User: Which surface of shikimate kinase, from Bacteroidales, does this 73-residue minibinder cover?

Target: MKIFLVGYMLCGKSTIGRKLAKKLGYDFSDTDKMIENKYHLSVEKIFEQYGEQTFRILEKEILKEIKSLDNIVIATGGGLPCFGNNMNALKQMGRTIYLKMSPKSIIARHKISKRPRPLLKGKDDEQLLDFVTKSLEEREFFYQQADIIIRSESIDIAEIIAKI

Starting binder: QLYKFLLEFLDEEILKSVKKVAKTIKEKGIKNVDDFLYELKKLDEDAYAFFIDDDDDFDKEAILEFFIELGKQ

Folding the sequences together gives this model.
Amino acid sequence: MKIFLVGYMLCGKSTIGRKLAKKLGYDFSDTDKMIENKYHLSVEKIFEQYGEQTFRILEKEILKEIKSLDNIVIATGGGLPCFGNNMNALKQMGRTIYLKMSPKSIIARHKISKRPRPLLKGKDDEQLLDFVTKSLEEREFFYQQADIIIRSESIDIAEIIAKI
Amino acid sequence: QLYKFLLEFLDEEILKSVKKVAKTIKEKGIKNVDDFLYELKKLDEDAYAFFIDDDDDFDKEAILEFFIELGKQ
Repeated sequence: MKIFLVGYMLCGKSTIGRKLAKKLGYDFSDTDKMIENKYHLSVEKIFEQYGEQTFRILEKEILKEIKSLDNIVIATGGGLPCFGNNMNALKQMGRTIYLKMSPKSIIARHKISKRPRPLLKGKDDEQLLDFVTKSLEEREFFYQQADIIIRSESIDIAEIIAKI
Repeated sequence: QLYKFLLEFLDEEILKSVKKVAKTIKEKGIKNVDDFLYELKKLDEDAYAFFIDDDDDFDKEAILEFFIELGKQ
């Protein structure tokens, strides 16, 4: 079985995904890292050199490779479910889990992260809350189509396994 | 600045959980990152997962200082 984690940036897809995979005896992968490994460029460099439209094409190509995988948990890039027919493709290939995190929790985690996030850089607290809230609202239409919705602020891996 | 921000922006359930951990951190006199990470994971796996994320390079020293300051309350 394939299990896909969808959700906004900083919602813990990789951390929770690795825990879930370990409990199931499954492999773990991340679509952004799969792209970087296949094309030998960081996601940042791909956007810079070739643009977003190219990156979305590469995301769709990675889904073809995922088809042949089994017994795996896959953390998807935050935008992947929101483009093309990708969310439907994920639901057809396996179980989809939306790791839902509030805008305030995302911002709290952003403030303690040392990793640069250009879209969030230079914003004061009000600007940051407004940006994340609106951005998440736009993406929620896709994430909410997941088979399972879990509040990522308080994760119970046993609950996730029971619902799969 | 971070202290006040986190008090305002943390989920109420998370903050309640963090206050319990902060009390233990103070009682045990924990002041280094490694002891803090061990204790946090032992006491509250959900709080650990929220505050500790190597993929996003979370500032473990800043987080420890938040818990120490909270324990003074």

Expert: It covers a patch of helices and loops rich in lysine and arginine, with hydrophobic side chains among them. All structures and binding outcomes here are computed predictions, not measurements.

User: Binder Ile63, in helix 5, rests against target Ile112. How does Ile63→Val rate for binding?

Expert: Beneficial, the predictions suggest. Valine keeps that contact. Binder Phe50 and Phe51 now reach target Ala108 and Ile112 respectively, while binder Leu2 leaves Ile112. The smaller side chain may let its neighbours settle closer. This design becomes the template, the best so far, on which further substitutions are made.

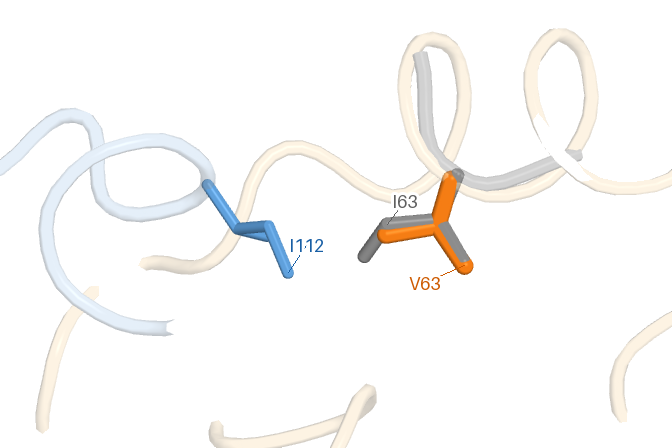
Ile63→Val beside target Ile112, with the old side chain gray, the new one orange and the target blue. Each close-up shows one of several predicted models, with close polar atoms joined by dashes; a bond that most other predictions lack is treated as absent in the text.

User: Binder loop residue Asp57 lies against target Lys114, their backbones hydrogen-bonded. Is the Asp57→Glu design a weaker or stronger partner?

Expert: Far weaker, as modelled. Glutamate keeps the backbone bond, hydrogen-bonds to target Ser113 and forms salt bridges with target Arg115 and Arg117. However, binder Asp53, Asp55 and Asp56 lose contact with target Arg109, Ser14 and Leu10 respectively. A charge with longer reach may pull the loop out of position.

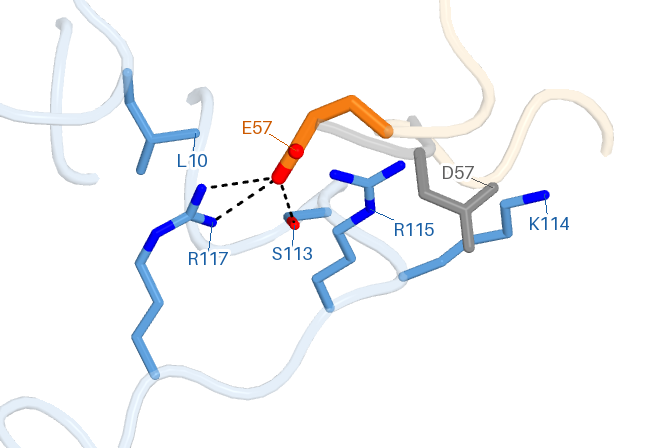
Asp57→Glu with target Ser113, Lys114, Arg115 and Arg117.

User: Binder Ala49, in helix 4, hydrogen-bonds through its backbone to target Arg109. Would Ala49→Asp disrupt binding?

Expert: No, it enhances predicted binding. The backbone bond stays, and binder Asp49 and Glu45 both form salt bridges with target Lys19. Reaching a helix that alanine cannot probably helps. The template now includes Asp49.

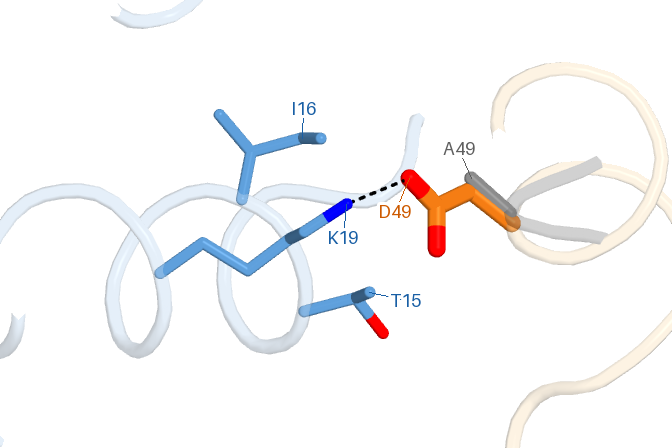
Ala49→Asp with target Thr15, Ile16 and Lys19.

User: Binder Ala62, in helix 5, has no lasting contact with the target. Rate Ala62→Leu.

Expert: Harmful, by prediction. Leucine reaches target Ile112, but may crowd a residue the binder already surrounds. Alanine stays.

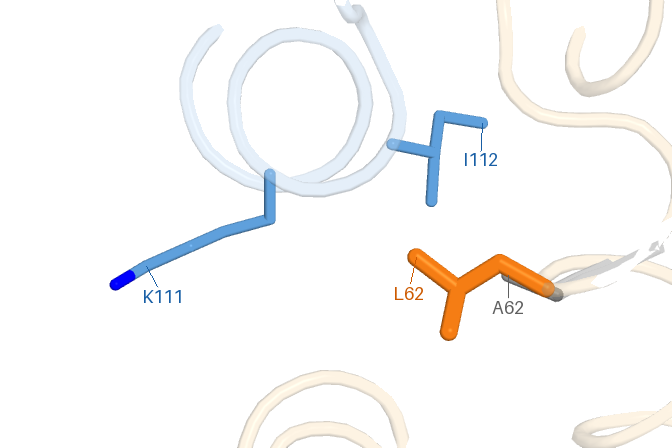
Ala62→Leu with target Lys111 and Ile112.

User: Binder Glu13, in helix 2, forms a salt bridge with target Arg151. Does Glu13→Asp make a weaker or stronger partner?

Expert: Apparently neither, as computed. The shorter acid still pairs with the arginine, which may explain the tie. The template keeps glutamate.

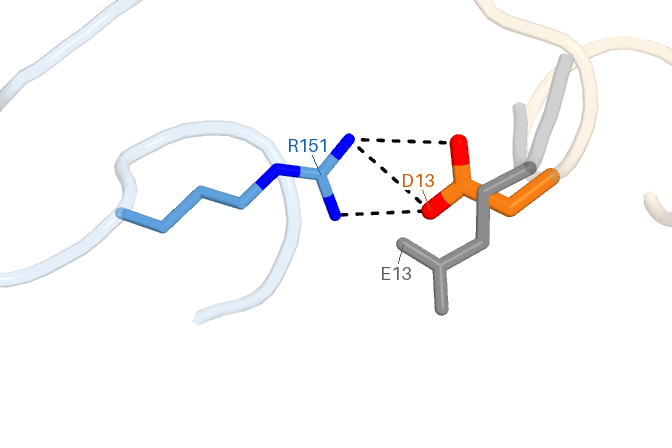
Glu13→Asp with target Arg151.

User: Binder loop residue Asp56 touches target Leu10, pairs with target Arg115 and Arg117, and bonds through its backbone to target Ser113. Would Asp56→Glu disrupt binding?

Expert: No, predicted binding looks undisturbed. All those contacts persist, so there seems to be room for a longer acid. The template is unchanged.

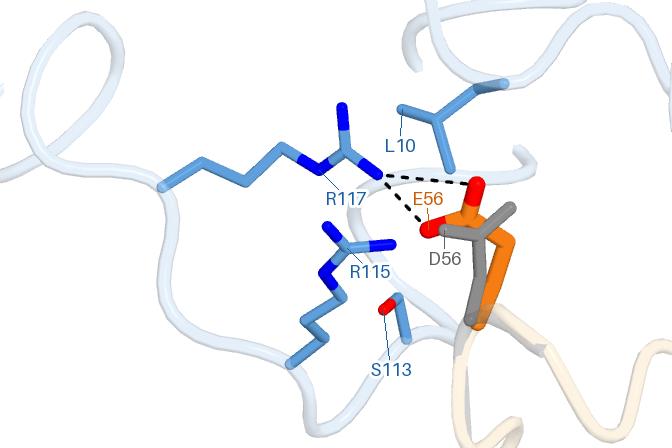
Asp56→Glu with target Leu10, Ser113, Arg115 and Arg117.

User: Next to it, binder Asp55 pairs with target Arg18. How do you rate Asp55→Asn?

Expert: Most likely harmful, the predictions say. Asparagine touches target Ser14 but loses the salt bridge, suggesting that charge matters here. Aspartate stays.

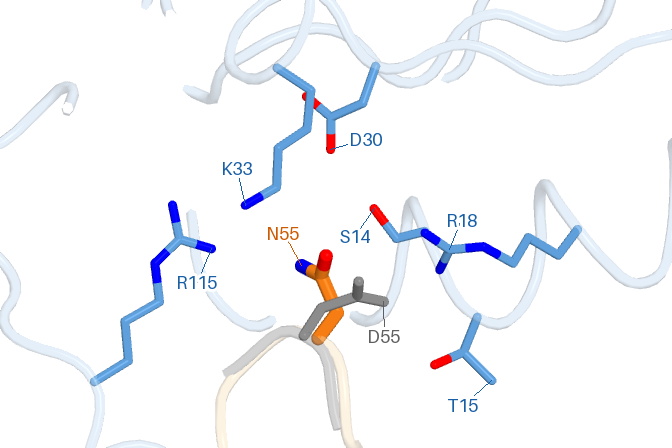
Asp55→Asn with target Ser14, Thr15 and Arg18.

User: Binder Phe50, in helix 4, nestles among target Met101, Ser105, Ala108, Arg109 and Glu153, its backbone bonded to Arg109. Is the Phe50→Asp design weaker or stronger?

Expert: Much weaker, by prediction. Aspartate trades those contacts for a salt bridge with target Arg109. Other acids change partners, with binder Asp46 leaving target Ser154 for Lys19. Removing the ring probably unseats the binder.

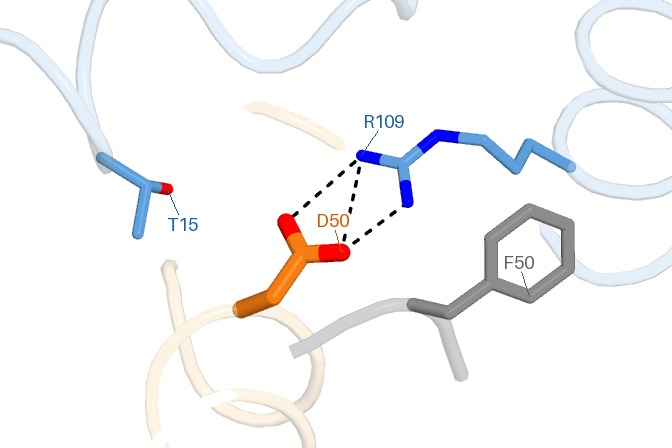
Phe50→Asp with target Thr15 and Arg109, the old binder overlaid on the new pose.

User: The binder's own Leu10, in a loop, only grazes target Ala108. Would Leu10→Pro disrupt binding?

Expert: Yes, modelled binding suffers. Proline makes no stable contact, though binder Phe5 gains one with target Ala108. The contacts explain little; proline may constrain the loop unfavorably.

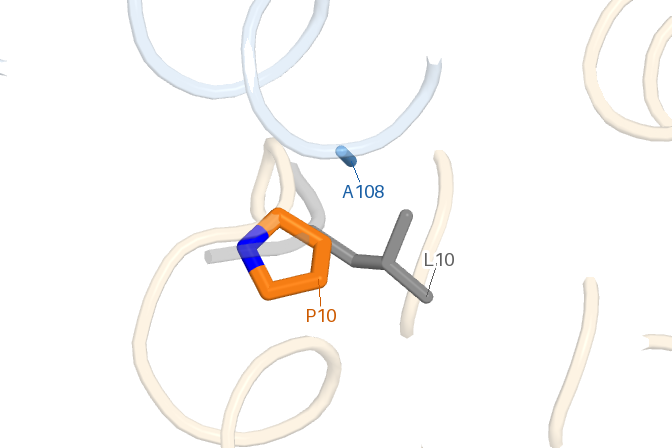
Binder Leu10→Pro with target Ala108.

User: Binder Asp49 pairs with target Lys19 and bonds through its backbone to target Arg109. Rate Asp49→Tyr.

Expert: Neutral, the predictions suggest. Tyrosine keeps the backbone bond and lies against target Thr15 and Lys19, while binder Asp55 gains a hydrogen bond to that threonine. Packing can apparently replace the salt bridge. Asp49 remains.

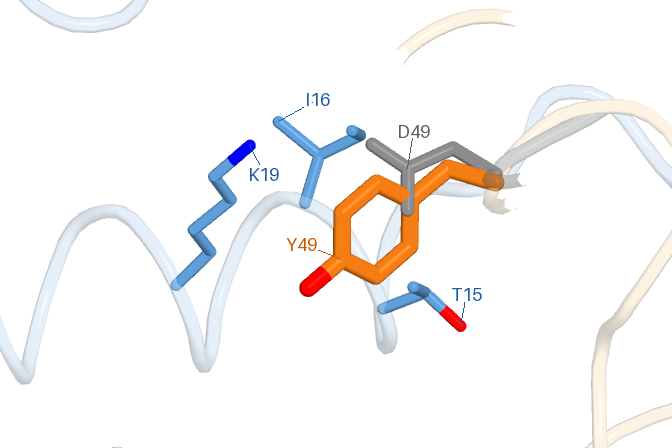
Asp49→Tyr with target Thr15, Ile16 and Lys19.

User: Binder Asp46, in helix 4, hydrogen-bonds to target Ser154 and the backbone of target Ile155. Is Asp46→Ile a weaker or stronger partner?

Expert: Neither, as modelled. Isoleucine touches the serine without those bonds, and binder Phe50 loses target Ala108. The bonds seem dispensable, but the template keeps aspartate.

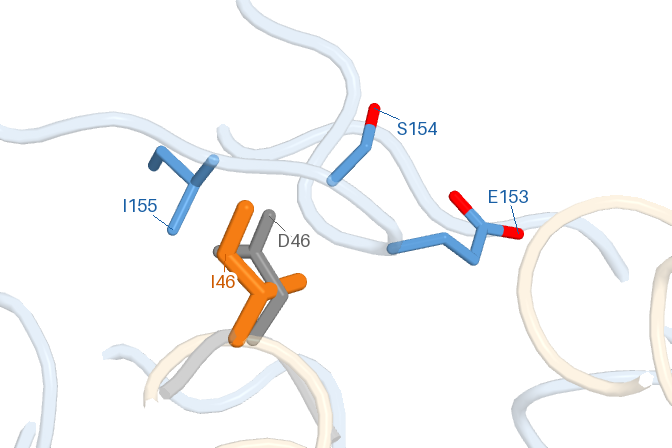
Asp46→Ile with target Glu153, Ser154 and Ile155.

User: Would Phe50→Tyr, adding a hydroxyl to the binder ring that sits by target Met101, Ala108 and Arg109, disrupt binding?

Expert: Yes, predicted binding weakens. Tyrosine hydrogen-bonds to target Ser105 and retains target Arg109 and Glu153, but loses Met101 and Ala108. Accommodating the hydroxyl may draw the ring off these hydrophobic partners.

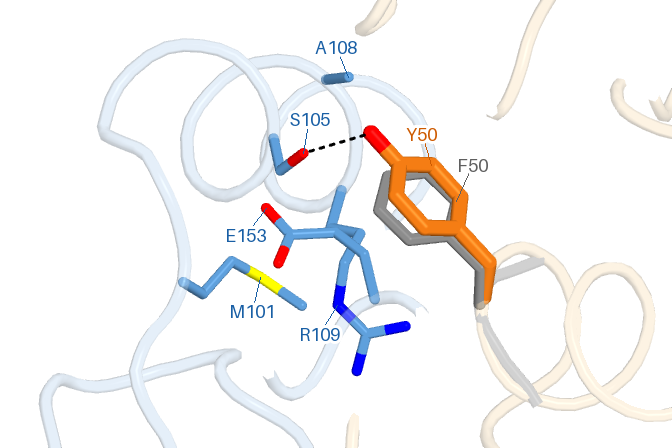
Phe50→Tyr with target Met101, Ser105, Ala108, Arg109 and Glu153.

User: Rate Phe50→Leu, which puts a branched side chain among those same target residues.

Expert: Very harmful, as computed. Leucine holds on to target Arg109 alone. Hydrophobicity seems insufficient without the ring's size and flat shape, and Phe50 stays.

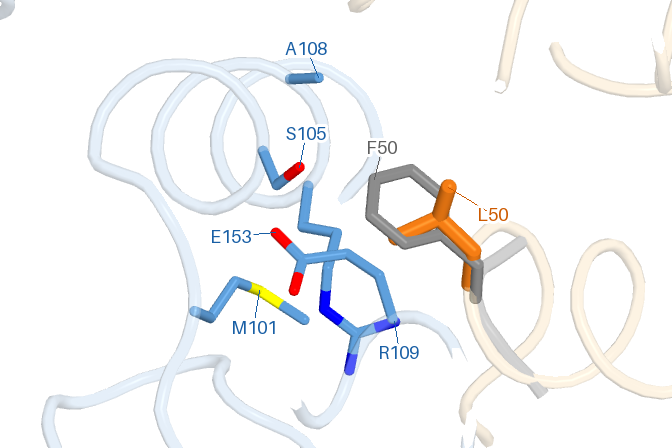
Phe50→Leu with target Met101, Ser105, Ala108, Arg109 and Glu153.

User: Binder Phe5, in helix 1, leans on target Ile107, Lys111 and Asp125. Is the Phe5→Glu design weaker or stronger?

Expert: Stronger, it appears from the predictions. Glutamate forms a salt bridge with target Lys111, and binder Phe9 gains contact with target Ile107 and Ala108. These gains presumably outweigh having binder Glu5 and Glu8 near the like charge of target Asp125. Glu5 joins the template.

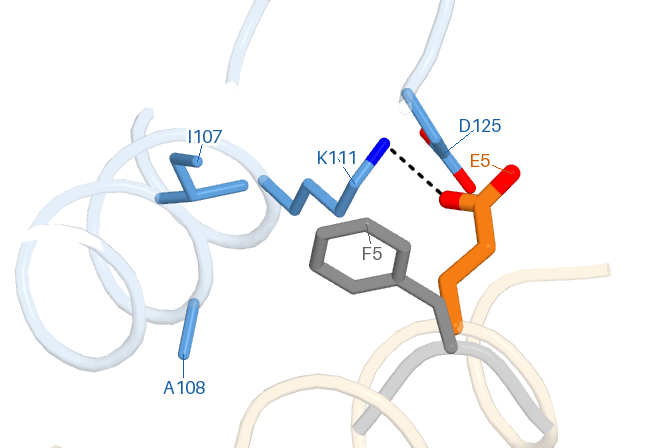
Phe5→Glu with target Ile107, Ala108, Lys111 and Asp125.

User: Binder Asp57 still lies along target Lys114, backbone bonded to backbone. Would Asp57→Gln disrupt binding?

Expert: No, modelled binding looks undisturbed. Glutamine keeps the backbone bond and shifts its packing to target Arg115. It is as long as glutamate but uncharged, so the earlier setback probably needs both length and charge. Aspartate stays.

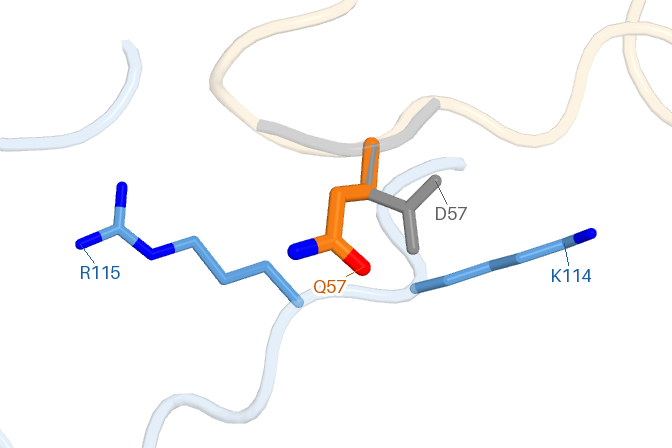
Asp57→Gln with target Lys114 and Arg115.

User: Binder Leu2, in helix 1, touches target Lys111 and Ile112 in this template. Rate Leu2→Phe.

Expert: Most likely neutral, by prediction. Phenylalanine touches only the lysine, suggesting that the other contact contributes little. Leucine is retained.

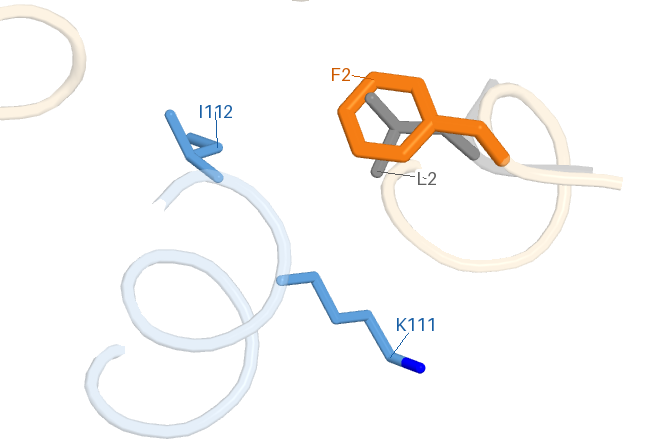
Leu2→Phe with target Lys111 and Ile112.

User: Binder Glu8, in helix 1, sits near the negative charge of target Asp125. Does Glu8→Pro make a weaker or stronger partner?

Expert: Apparently neither, as computed. Proline just brushes target Lys104. Binder Glu5 is no longer near target Asp125, and binder Val63 loses target Ile112. Reduced repulsion may offset proline's cost to the helix. The template is unchanged.

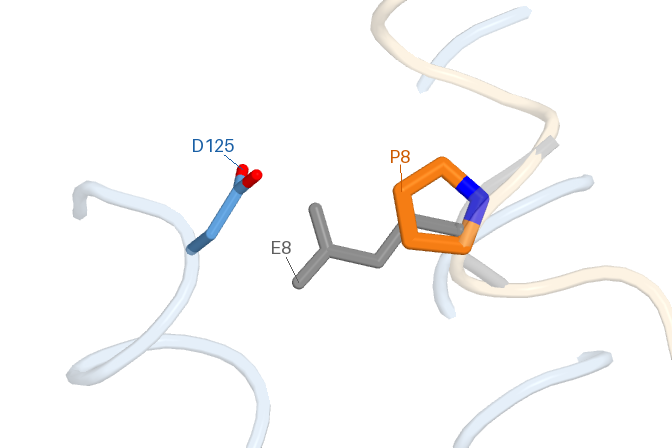
Glu8→Pro with target Asp125.

User: Binder Glu13 still pairs with target Arg151. Would Glu13→Asp disrupt binding now that the template carries Glu5?

Expert: No, predicted binding again holds steady. The salt bridge persists, so either length seems to serve. Glutamate stays.

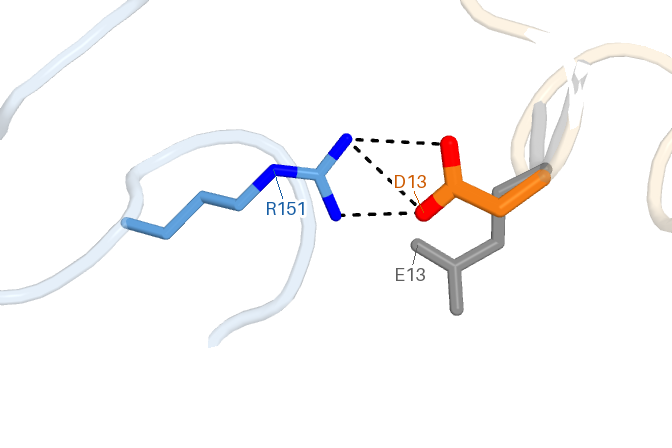
Glu13→Asp with target Arg151.

User: Rate Glu13→Gln, which removes the binder charge facing target Arg151.

Expert: Neutral, the predictions suggest. Glutamine makes no lasting target contact, so this salt bridge apparently adds little, perhaps because binder Asp11 also pairs with that arginine.

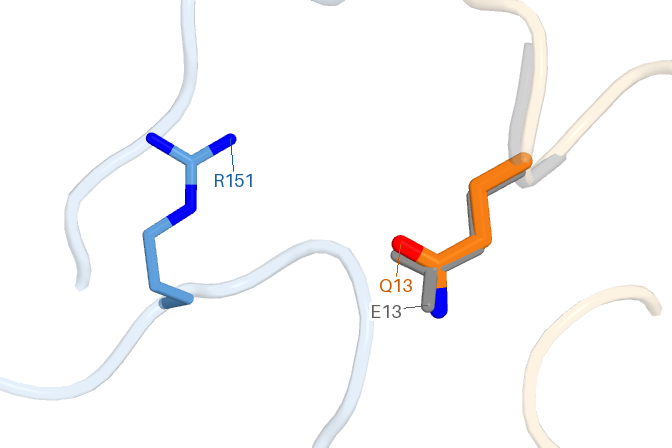
Glu13→Gln with target Arg151.

User: Which design is best overall?

Expert: The one carrying Ile63→Val, Ala49→Asp and Phe5→Glu. It is predicted to bind far better than the starting binder, and its interface is modelled with confidence.

Final binder: QLYKELLEFLDEEILKSVKKVAKTIKEKGIKNVDDFLYELKKLDEDAYDFFIDDDDDFDKEAVLEFFIELGKQ

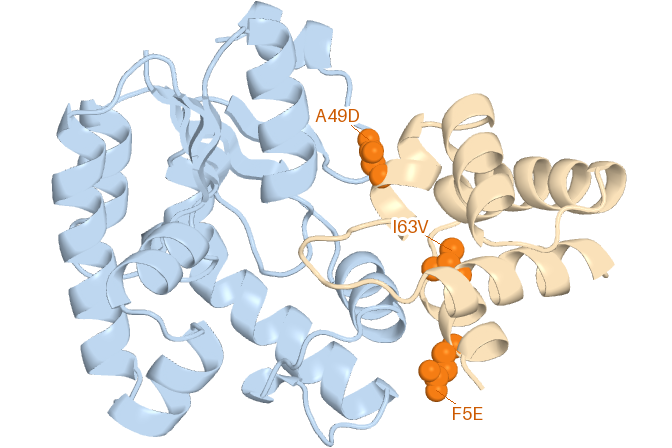
The final complex, with the target pale blue, the binder pale orange and the side chains that differ from the start as orange spheres.

User: What does this target want from a binder?

Expert: The predictions favor a hydrophobic centre edged with acids. Binder position 50 prefers phenylalanine, set among target Met101, Ala108 and Arg109; tyrosine fares worse, and leucine or aspartate far worse. Binder Leu6, Phe9 and Phe58 add packing nearby, though no substitution tests them. Around target Ile112, the smaller binder residues Val63 and Ala62 are preferred.

At the edges, the predictions favor binder Glu5 facing target Lys111, binder Asp55 facing target Arg18, and a side chain at binder position 49 that reaches target Lys19, whether aspartate or tyrosine. Binder position 56 takes either acid against target Arg115 and Arg117, while positions 2, 8, 13 and 46 tolerate the substitutions tried.

On the binder, they argue against glutamate at 57, asparagine at 55, leucine at 62 and proline at 10. A new salt bridge seems worthwhile only when the surrounding contacts survive.